The starting design is an antibody Fv of 224 residues, directed at a DUF1176 domain-containing protein from Rhizobium fredii. All structures and binding effects described here are predicted by computer, and none has been measured.

Target sequence: MEPIVARLSARQTLWGICNWAAAYNIGYSFFIVAEGQVTPVVFEDHGSSNGRFQNGVSVLTELVNPSISRDGLTLSATNAGRGAGDCGEKGEWVWDGERFQLLRYGRLDTCRGIVASEWPVIYRANRE

Starting design: VH: EVQLVESGGGLVQPGGSLRLSCAASGFEFGLGKMHWVRQAPGKGLEWVASIMLWNGMKSYADSVKGRFTISADTSKNTAYLQMNSLRAEDTAVYYCARMYDEAMDYWGQGTLVTVSS VL: DIQMTQSPSSLSASVGDRVTITCRASQSIDDKLAWYQQKPGKAPKLLIYSTSSLQSGVPSRFSGSRSGTDFTLTISSLQPEDFATYYCQQYLLLPLTFGQGTKVEIK

Predicted starting complex, target first:
Amino acid sequence: MEPIVARLSARQTLWGICNWAAAYNIGYSFFIVAEGQVTPVVFEDHGSSNGRFQNGVSVLTELVNPSISRDGLTLSATNAGRGAGDCGEKGEWVWDGERFQLLRYGRLDTCRGIVASEWPVIYRANRE
Amino acid sequence: EVQLVESGGGLVQPGGSLRLSCAASGFEFGLGKMHWVRQAPGKGLEWVASIMLWNGMKSYADSVKGRFTISADTSKNTAYLQMNSLRAEDTAVYYCARMYDEAMDYWGQGTLVTVSS
Amino acid sequence: DIQMTQSPSSLSASVGDRVTITCRASQSIDDKLAWYQQKPGKAPKLLIYSTSSLQSGVPSRFSGSRSGTDFTLTISSLQPEDFATYYCQQYLLLPLTFGQGTKVEIK
Repeated sequence: MEPIVARLSARQTLWGICNWAAAYNIGYSFFIVAEGQVTPVVFEDHGSSNGRFQNGVSVLTELVNPSISRDGLTLSATNAGRGAGDCGEKGEWVWDGERFQLLRYGRLDTCRGIVASEWPVIYRANRE
Repeated sequence: EVQLVESGGGLVQPGGSLRLSCAASGFEFGLGKMHWVRQAPGKGLEWVASIMLWNGMKSYADSVKGRFTISADTSKNTAYLQMNSLRAEDTAVYYCARMYDEAMDYWGQGTLVTVSS
Repeated sequence: DIQMTQSPSSLSASVGDRVTITCRASQSIDDKLAWYQQKPGKAPKLLIYSTSSLQSGVPSRFSGSRSGTDFTLTISSLQPEDFATYYCQQYLLLPLTFGQGTKVEIK
């Protein structure tokens, strides 16, 4: 799978590297490259099924089926519950200069032919 | 009734290009995956490329990476395979297939691509 | 990559015979295995998915089973319309891979 590459700032480049590729879910890990340093990225989690605890906080160390916005600052992910992609979890994260902040998290557990854009959003960041 | 119809095959010289189309009907192009699978004359089936219809993610067999591009136009219910830098070993019948949740449950009739001098 | 090895490459059988085709995966694929039937000049047709689940419209004489990484397609009583080539396919991981095929000929 091709890497995801985006410029986060004048000195920081985001790299997404495919770790595994199943038939309908493809996992990526993300890294920031700056000044010769490579730092793993973790993502704010709101109870995702693939969340992991680090230092007492639930985070995502991988994104499933990620895509990136045109400006390179917003990542989206969809963790499909089955091959049709009609159920599962979705999230959006935005770069704030220091880390990726969760904007939205949605979930639909019942697979009934409903596209991800129509899944209920159960967490939305308080921003105007 | 689900139907898949391939078109765009033909005779082309090595190094040439072709674009295959897979017109779908009987289901909405927004869930599941579309695949291209090829079969060389007298040979077995070989997976070529996939696109997840619900998020647009693409994957390719190593033998075609960098030369072939899979795409889909949901407004036209059509998947495509752009084949560039064609080689003699690309000669095959090319099938499109749907994979909704599990296996490839519907296949088109196939379109023949012949790469020869 | 996951290799799928079918055996036999071909067989001849009479109408009414029980036919067994085997497919071995090079690593665990859980139950993510399909069987396809292909008649000369036609596209493949799905027979079985998830190892043992029969696709709608497929006759009940077809069945699938598993032991570890060995998968079996069985035709309990071969019919004249079952003359075809059969392929197994794993769909757990990319790249998706097929067995080399088994040609079934009617005596």

Numbering runs sequentially along each chain. Antibody residues are marked VH or VL, and unmarked residues are the target's.

The Fv sits mainly over two target loops. On one, VH Gly32 and VH Tyr100 form backbone hydrogen bonds with Ala84, while VH Asp101 makes a salt bridge with Arg82. VH Leu31 lies among Ala84, Asp86, Gly113 and Val115. At the other loop, VL Leu92 and VL Leu94 bond backbone to backbone with Ala23 and the adjoining Ala21, respectively. VH Met52, VH Trp54 and VH Met57 together cover a surface that includes Tyr24, Ile26, Asn65 and Ala80.

The first trial changes VH leucine 31 to tyrosine, VH aspartate 101 to leucine and VL leucine 93 to isoleucine. Predicted affinity decreases sharply. The variant cannot be placed reliably, so its contacts are unknown. Losing the charge that paired with Arg82, or crowding the site around Val115 with a ring, could be responsible.

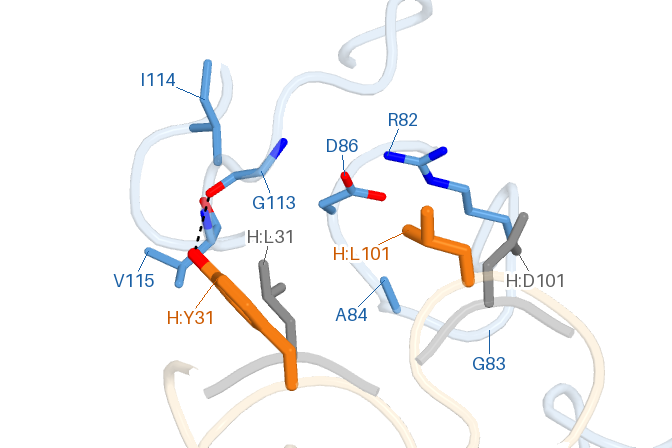
VH leucine 31 to tyrosine and VH aspartate 101 to leucine near Arg82, Ala84 and Val115, with old side chains gray, new ones orange and target residues blue. The close-ups each come from a single predicted structure, whose polar contacts are dashed; only those that persist from model to model count as bonds in the text.

Trial 2 takes VH tyrosine 100 to phenylalanine, VH aspartate 101 to isoleucine and VL leucine 92 to methionine. By the model, this design is much less likely to bind. Again no dependable pose emerges. Both trials put a hydrocarbon where the acid met Arg82, which casts suspicion on that replacement without isolating it.

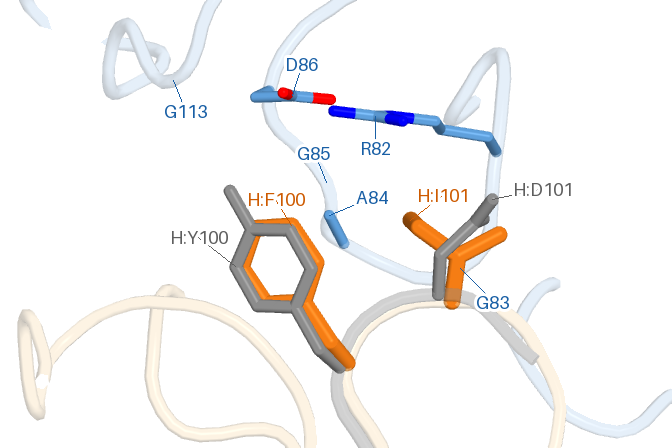
VH tyrosine 100 to phenylalanine and VH aspartate 101 to isoleucine, overlaid on the earlier pose beside Arg82 through Asp86.

In trial 3, VH glycine 30 goes to serine and VH lysine 33 to glutamine. The pair comes out ahead in the prediction and becomes the current lead. The contacts offer no explanation: before and after, VH position 30 only grazes Val115, and VH position 33 only grazes Ala23, Tyr24 and Gly83. Removing a charge from these uncharged surroundings may help.

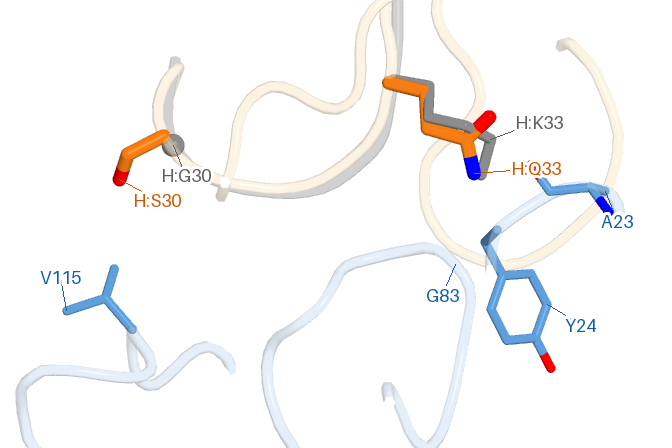
VH lysine 33 to glutamine and VH glycine 30 to serine, with Ala23, Tyr24, Gly83 and Val115.

Trial 4 combines VH serine 30 to glutamine, VH methionine 57 to glutamate and VL leucine 94 to phenylalanine. It falls far behind the current lead in the prediction. VH Gln30 reaches Val115, but VH Glu57 keeps only Ile26, giving up Asn65 and Pro66, and a charge is probably a poor cover for that hydrophobic side chain. VL Phe94 loses the backbone bond to Ala21, and VH Met52 and VH Trp54 also shed contacts.

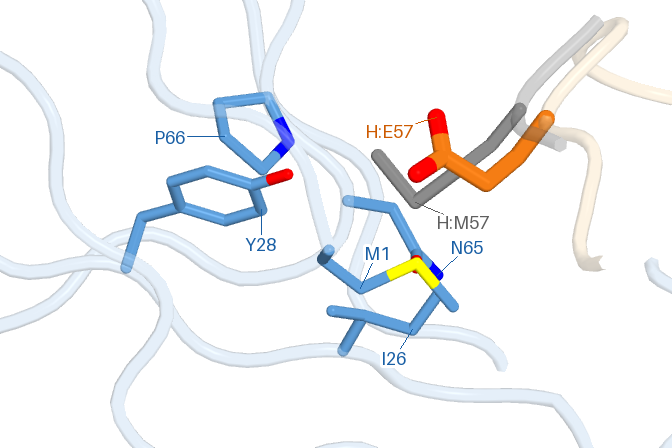
VH methionine 57 to glutamate, with Ile26, Tyr28, Asn65 and Pro66.

Trial 5 changes only VH tyrosine 100 to tryptophan. Predicted affinity increases, and the replacement joins the current lead. VH Trp100 keeps the Ala84 contacts and adds a backbone bond to Gly83, as does VH Asp101. VH Gln33 now meets Tyr24, and VH Met99 meets Ala23. Since the new bonds come from the main chain, the larger ring seems to help by seating the whole loop better.

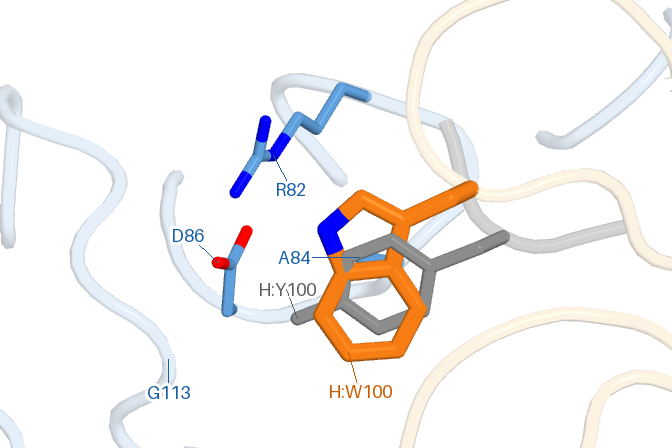
VH tyrosine 100 to tryptophan, with Arg82, Ala84, Asp86 and Gly113.

For trial 6, the replacements are VH serine 30 to arginine, VH serine 59 to arginine and VL tyrosine 91 to phenylalanine. Predicted affinity is essentially unchanged, and the current lead stays. The long arginines rest against Val115 (VH Arg30) and against Met1 and Ile26 (VH Arg59), while VL position 91 still just brushes Ala23. VH Asp101 gains contact with Arg82 but loses its Gly83 backbone bond, and VH Gln33 leaves Tyr24, so gains and losses may cancel.

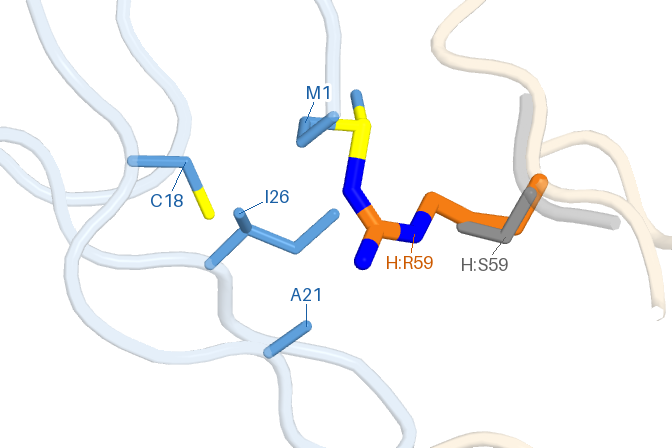
VH serine 59 to arginine, with Met1, Cys18, Ala21 and Ile26.

Trial 7 pairs VH methionine 99 to glutamine with VL leucine 96 to phenylalanine. The model finds the result less likely to bind. VL Phe96 closes in on Ala23, but VH Gln99 draws back from it, and VH Asp101 again trades its Gly83 backbone bond for contact with Arg82. A polar amide may suit the alanine's methyl group less well than methionine does.

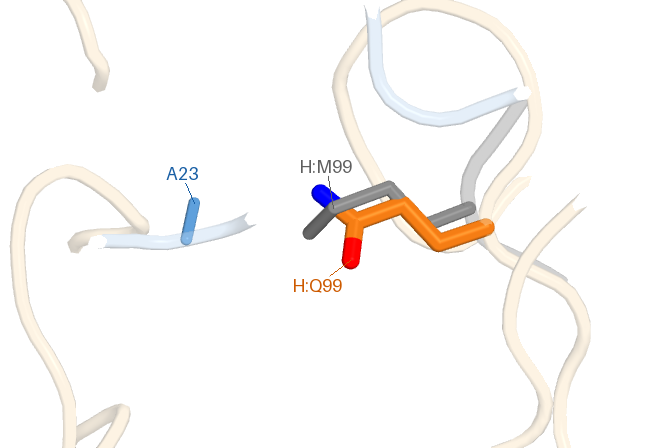
VH methionine 99 to glutamine beside Ala23.

Trial 8, VL leucine 92 to isoleucine, comes out level in the prediction and is not kept. By now this position only skims Ala22 and Ala23, and it does so with either isomer, so the branching probably matters little.

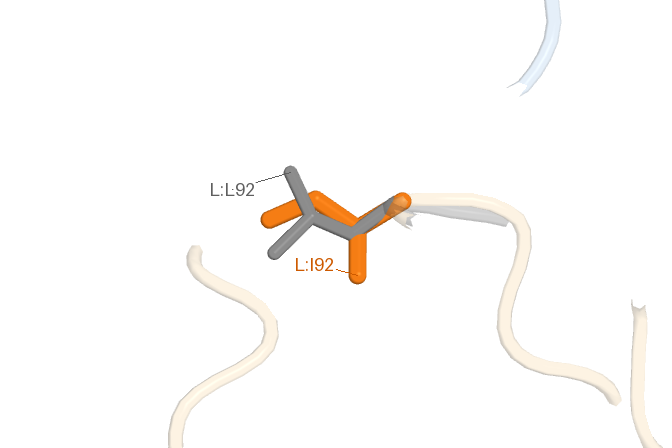
VL leucine 92 to isoleucine, with no target residue near enough to be drawn.

With VH tryptophan 100 to glutamine and VL leucine 94 to tyrosine, trial 9 shows a large decrease in predicted affinity. The model settles on no trustworthy arrangement. The original residues made backbone bonds on opposite sides of the site, at Gly83 and Ala84 and at Ala21, so either grip may have been disturbed.

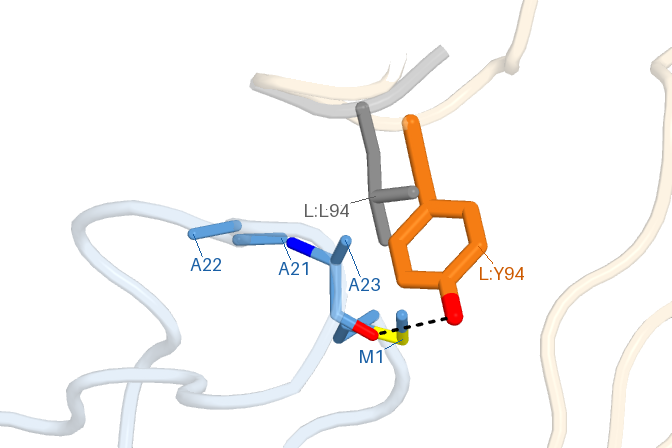
VL leucine 94 to tyrosine, with Met1, Ala21, Ala22 and Ala23.

Trial 10 changes VH glutamine 33 to tyrosine and VL leucine 94 to phenylalanine. The design is far less likely to bind, by the model. VH Tyr33 preserves the glutamine's bond to the Ala23 backbone and its contact with Tyr24. VL Phe94, however, shifts onto Ala22 and Ala23 and loses the Ala21 bond, as in trial 4, suggesting that a ring fits poorly here. VH Asn55 gains a bond to the Asn65 backbone, but VH Trp100 loses its bond to Gly83.

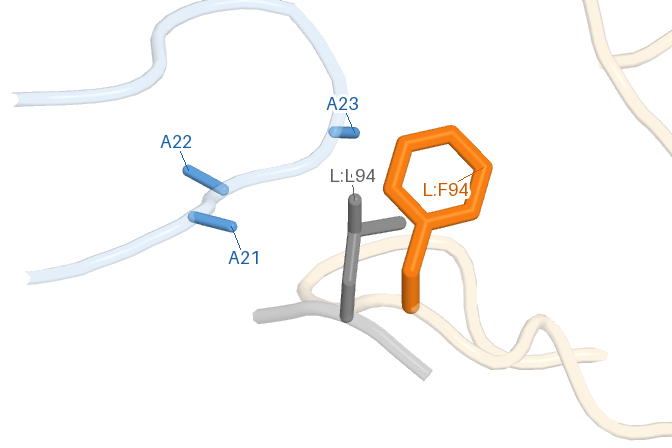
VL leucine 94 to phenylalanine, with Ala21, Ala22 and Ala23.

Trial 11 brings together VH leucine 31 to tryptophan, VH tryptophan 54 to glutamine and VL leucine 94 to phenylalanine. Predicted affinity decreases steeply. With the placement uncertain, there are no new contacts to read. The variant removes the broad ring lying over Ala80 and Gly85 and adds bulk at both leucine sites, any of which could be costly.

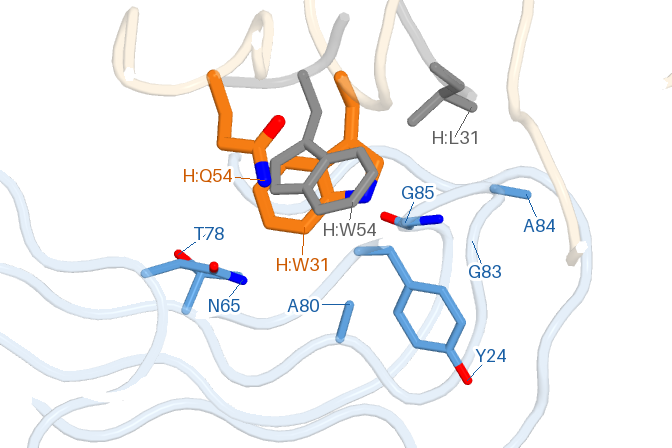
VH leucine 31 to tryptophan and VH tryptophan 54 to glutamine, with Asn65, Thr78, Ala80, Ala84 and Gly85.

In trial 12, VL leucine 93 to valine leaves the design about as likely to bind, by the model, and is set aside. The shorter side chain loosens its contact with Ala22 at no evident cost, which suggests that this contact contributes little.

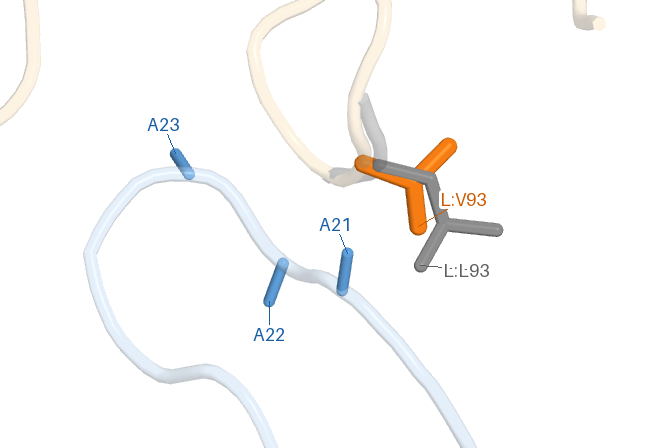
VL leucine 93 to valine, with Ala21, Ala22 and Ala23.

Trial 13 changes VH leucine 31 to isoleucine, which comes out behind in the prediction. Isoleucine keeps Gly113 and Val115 but loses Ala84 and Asp86. The two side chains are the same size, so shape is the likely cause: leucine branches farther from the backbone and spans both target loops.

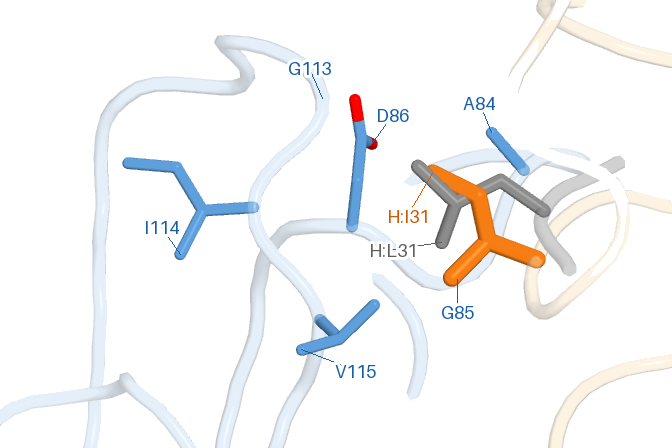
VH leucine 31 to isoleucine, with Ala84, Asp86, Gly113 and Val115.

Trial 14 takes VL tyrosine 91 to leucine and VL leucine 96 to arginine. It finishes far behind in the prediction. VL Arg96 adds hydrogen bonds to the Ala22 and Ala23 backbone, while VL position 91 stays marginal. However, VH Gln33 loses Tyr24 and VH Met52 loses Asn65. The new bonds may not repay the cost of burying a charge among alanines.

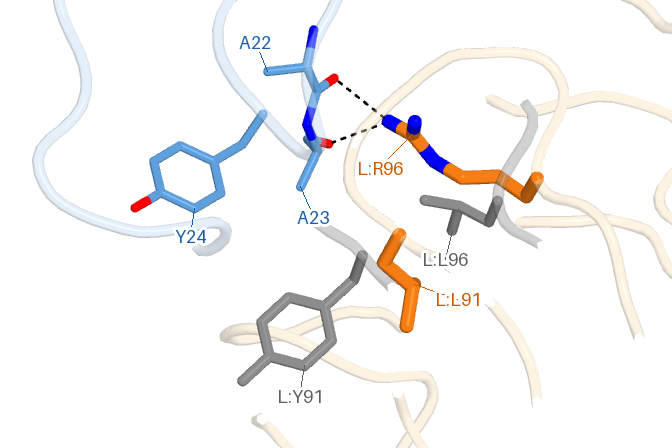
VL leucine 96 to arginine and VL tyrosine 91 to leucine, with Ala22, Ala23 and Tyr24.

Trial 15 changes VH methionine 99 to phenylalanine and VL leucine 92 to histidine. The model rates it more likely to bind, and it becomes the current lead. Where methionine met only Ala23, the ring also covers Tyr24 and Gly83. VH Asp101 regains its salt bridge with Arg82, and VH Glu102 meets Tyr24 as VH Gln33 leaves it. VL His92 remains peripheral, making the phenylalanine the likelier contributor, though it is not tested alone.

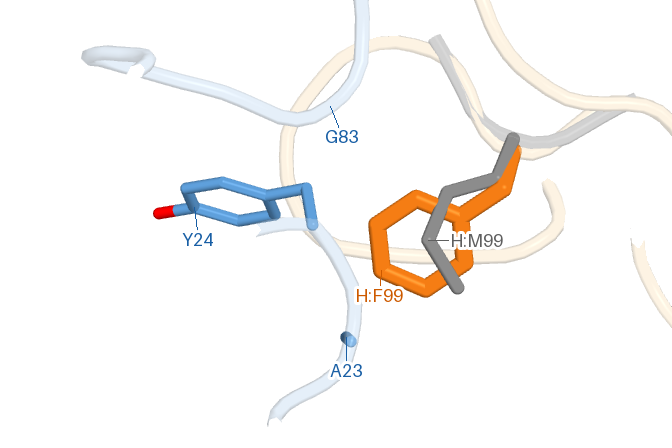
VH methionine 99 to phenylalanine, with Ala23, Tyr24 and Gly83.

Trial 16 makes the replacements VH glutamine 33 to leucine, VL serine 53 to threonine and VL leucine 94 to glutamine. Predicted affinity increases, and all three enter the current lead. VH Leu33 exchanges a bond to the Ala23 backbone for nonpolar contact with Tyr24 and Gly83. VL Gln94 keeps the Ala21 contacts, and its slender polar side chain adds a bond to the Ala22 backbone. VL position 53 has no lasting contact in either form. The credit cannot be divided among them.

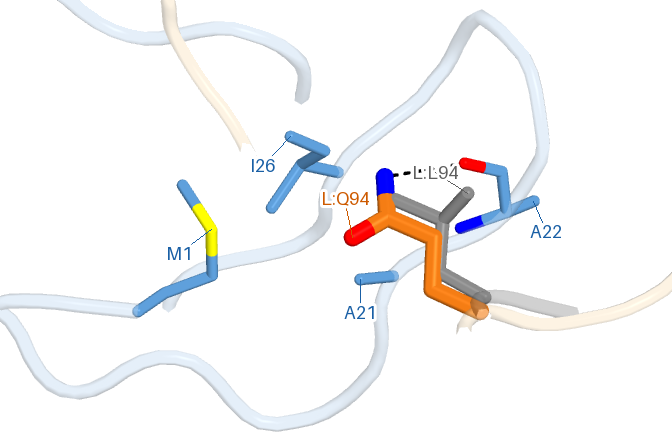
VL leucine 94 to glutamine, with Met1, Ala21, Ala22 and Ile26.

In trial 17, VH leucine 31 goes to proline and VH asparagine 55 to threonine. Predicted affinity decreases. The compact proline keeps Ala84, Asp86 and Val115 and picks up Gly85, but no longer reaches Gly113, while VH position 55 still only brushes Asn65. As with isoleucine, incomplete coverage of the leucine's site is a plausible cause.

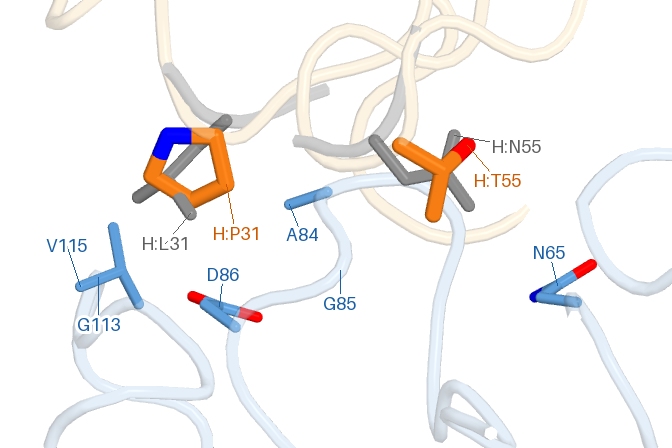
VH leucine 31 to proline and VH asparagine 55 to threonine, with Asn65, Ala84, Asp86, Gly113 and Val115.

The best design overall is that of trial 16, which comes out far ahead of the start in the prediction and has a confidently modelled interface. Its new residues are VH Ser30, VH Leu33, VH Phe99, VH Trp100, VL Thr53, VL His92 and VL Gln94.

Final design: VH: EVQLVESGGGLVQPGGSLRLSCAASGFEFSLGLMHWVRQAPGKGLEWVASIMLWNGMKSYADSVKGRFTISADTSKNTAYLQMNSLRAEDTAVYYCARFWDEAMDYWGQGTLVTVSS VL: DIQMTQSPSSLSASVGDRVTITCRASQSIDDKLAWYQQKPGKAPKLLIYSTSTLQSGVPSRFSGSRSGTDFTLTISSLQPEDFATYYCQQYHLQPLTFGQGTKVEIK

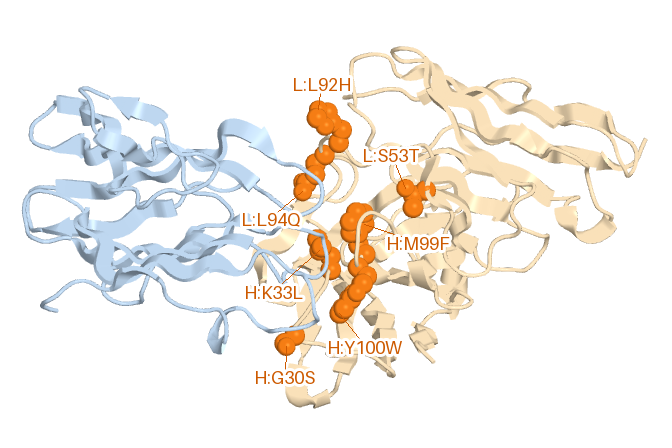
The final complex, with the target pale blue, the binder pale orange and side chains that differ from the start as orange spheres.

For this target, the predictions favor backbone hydrogen bonds supported by well-fitted nonpolar side chains. VH Gly32, VH Trp100 and VH Asp101 hold the main chain of Gly83 and Ala84, with the aspartate also pairing with Arg82. VL position 94 holds Ala21 and suits a nonaromatic residue such as leucine or glutamine. Between these anchors, Ala23, Tyr24 and Gly83 appear to welcome hydrophobic cover from VH Phe99 and VH Leu33, with VH Glu102 hydrogen bonding to Tyr24. VH Met52, VH Trp54 and VH Met57 cover the surface around Ile26, Asn65 and Ala80. The best-supported preferences, each tested alone, are tryptophan over tyrosine at VH position 100 and leucine over isoleucine at VH position 31.

The predictions disfavor designs with rings at VL position 94 or VH position 31, a hydrocarbon in place of VH Asp101, glutamine in place of either interface tryptophan, or a new charge at VH position 57 or VL position 96, although all of these come from combined replacements. Conservative changes at VL positions 92 and 93 make little predicted difference, and extra contacts seem to count for little when they displace existing ones.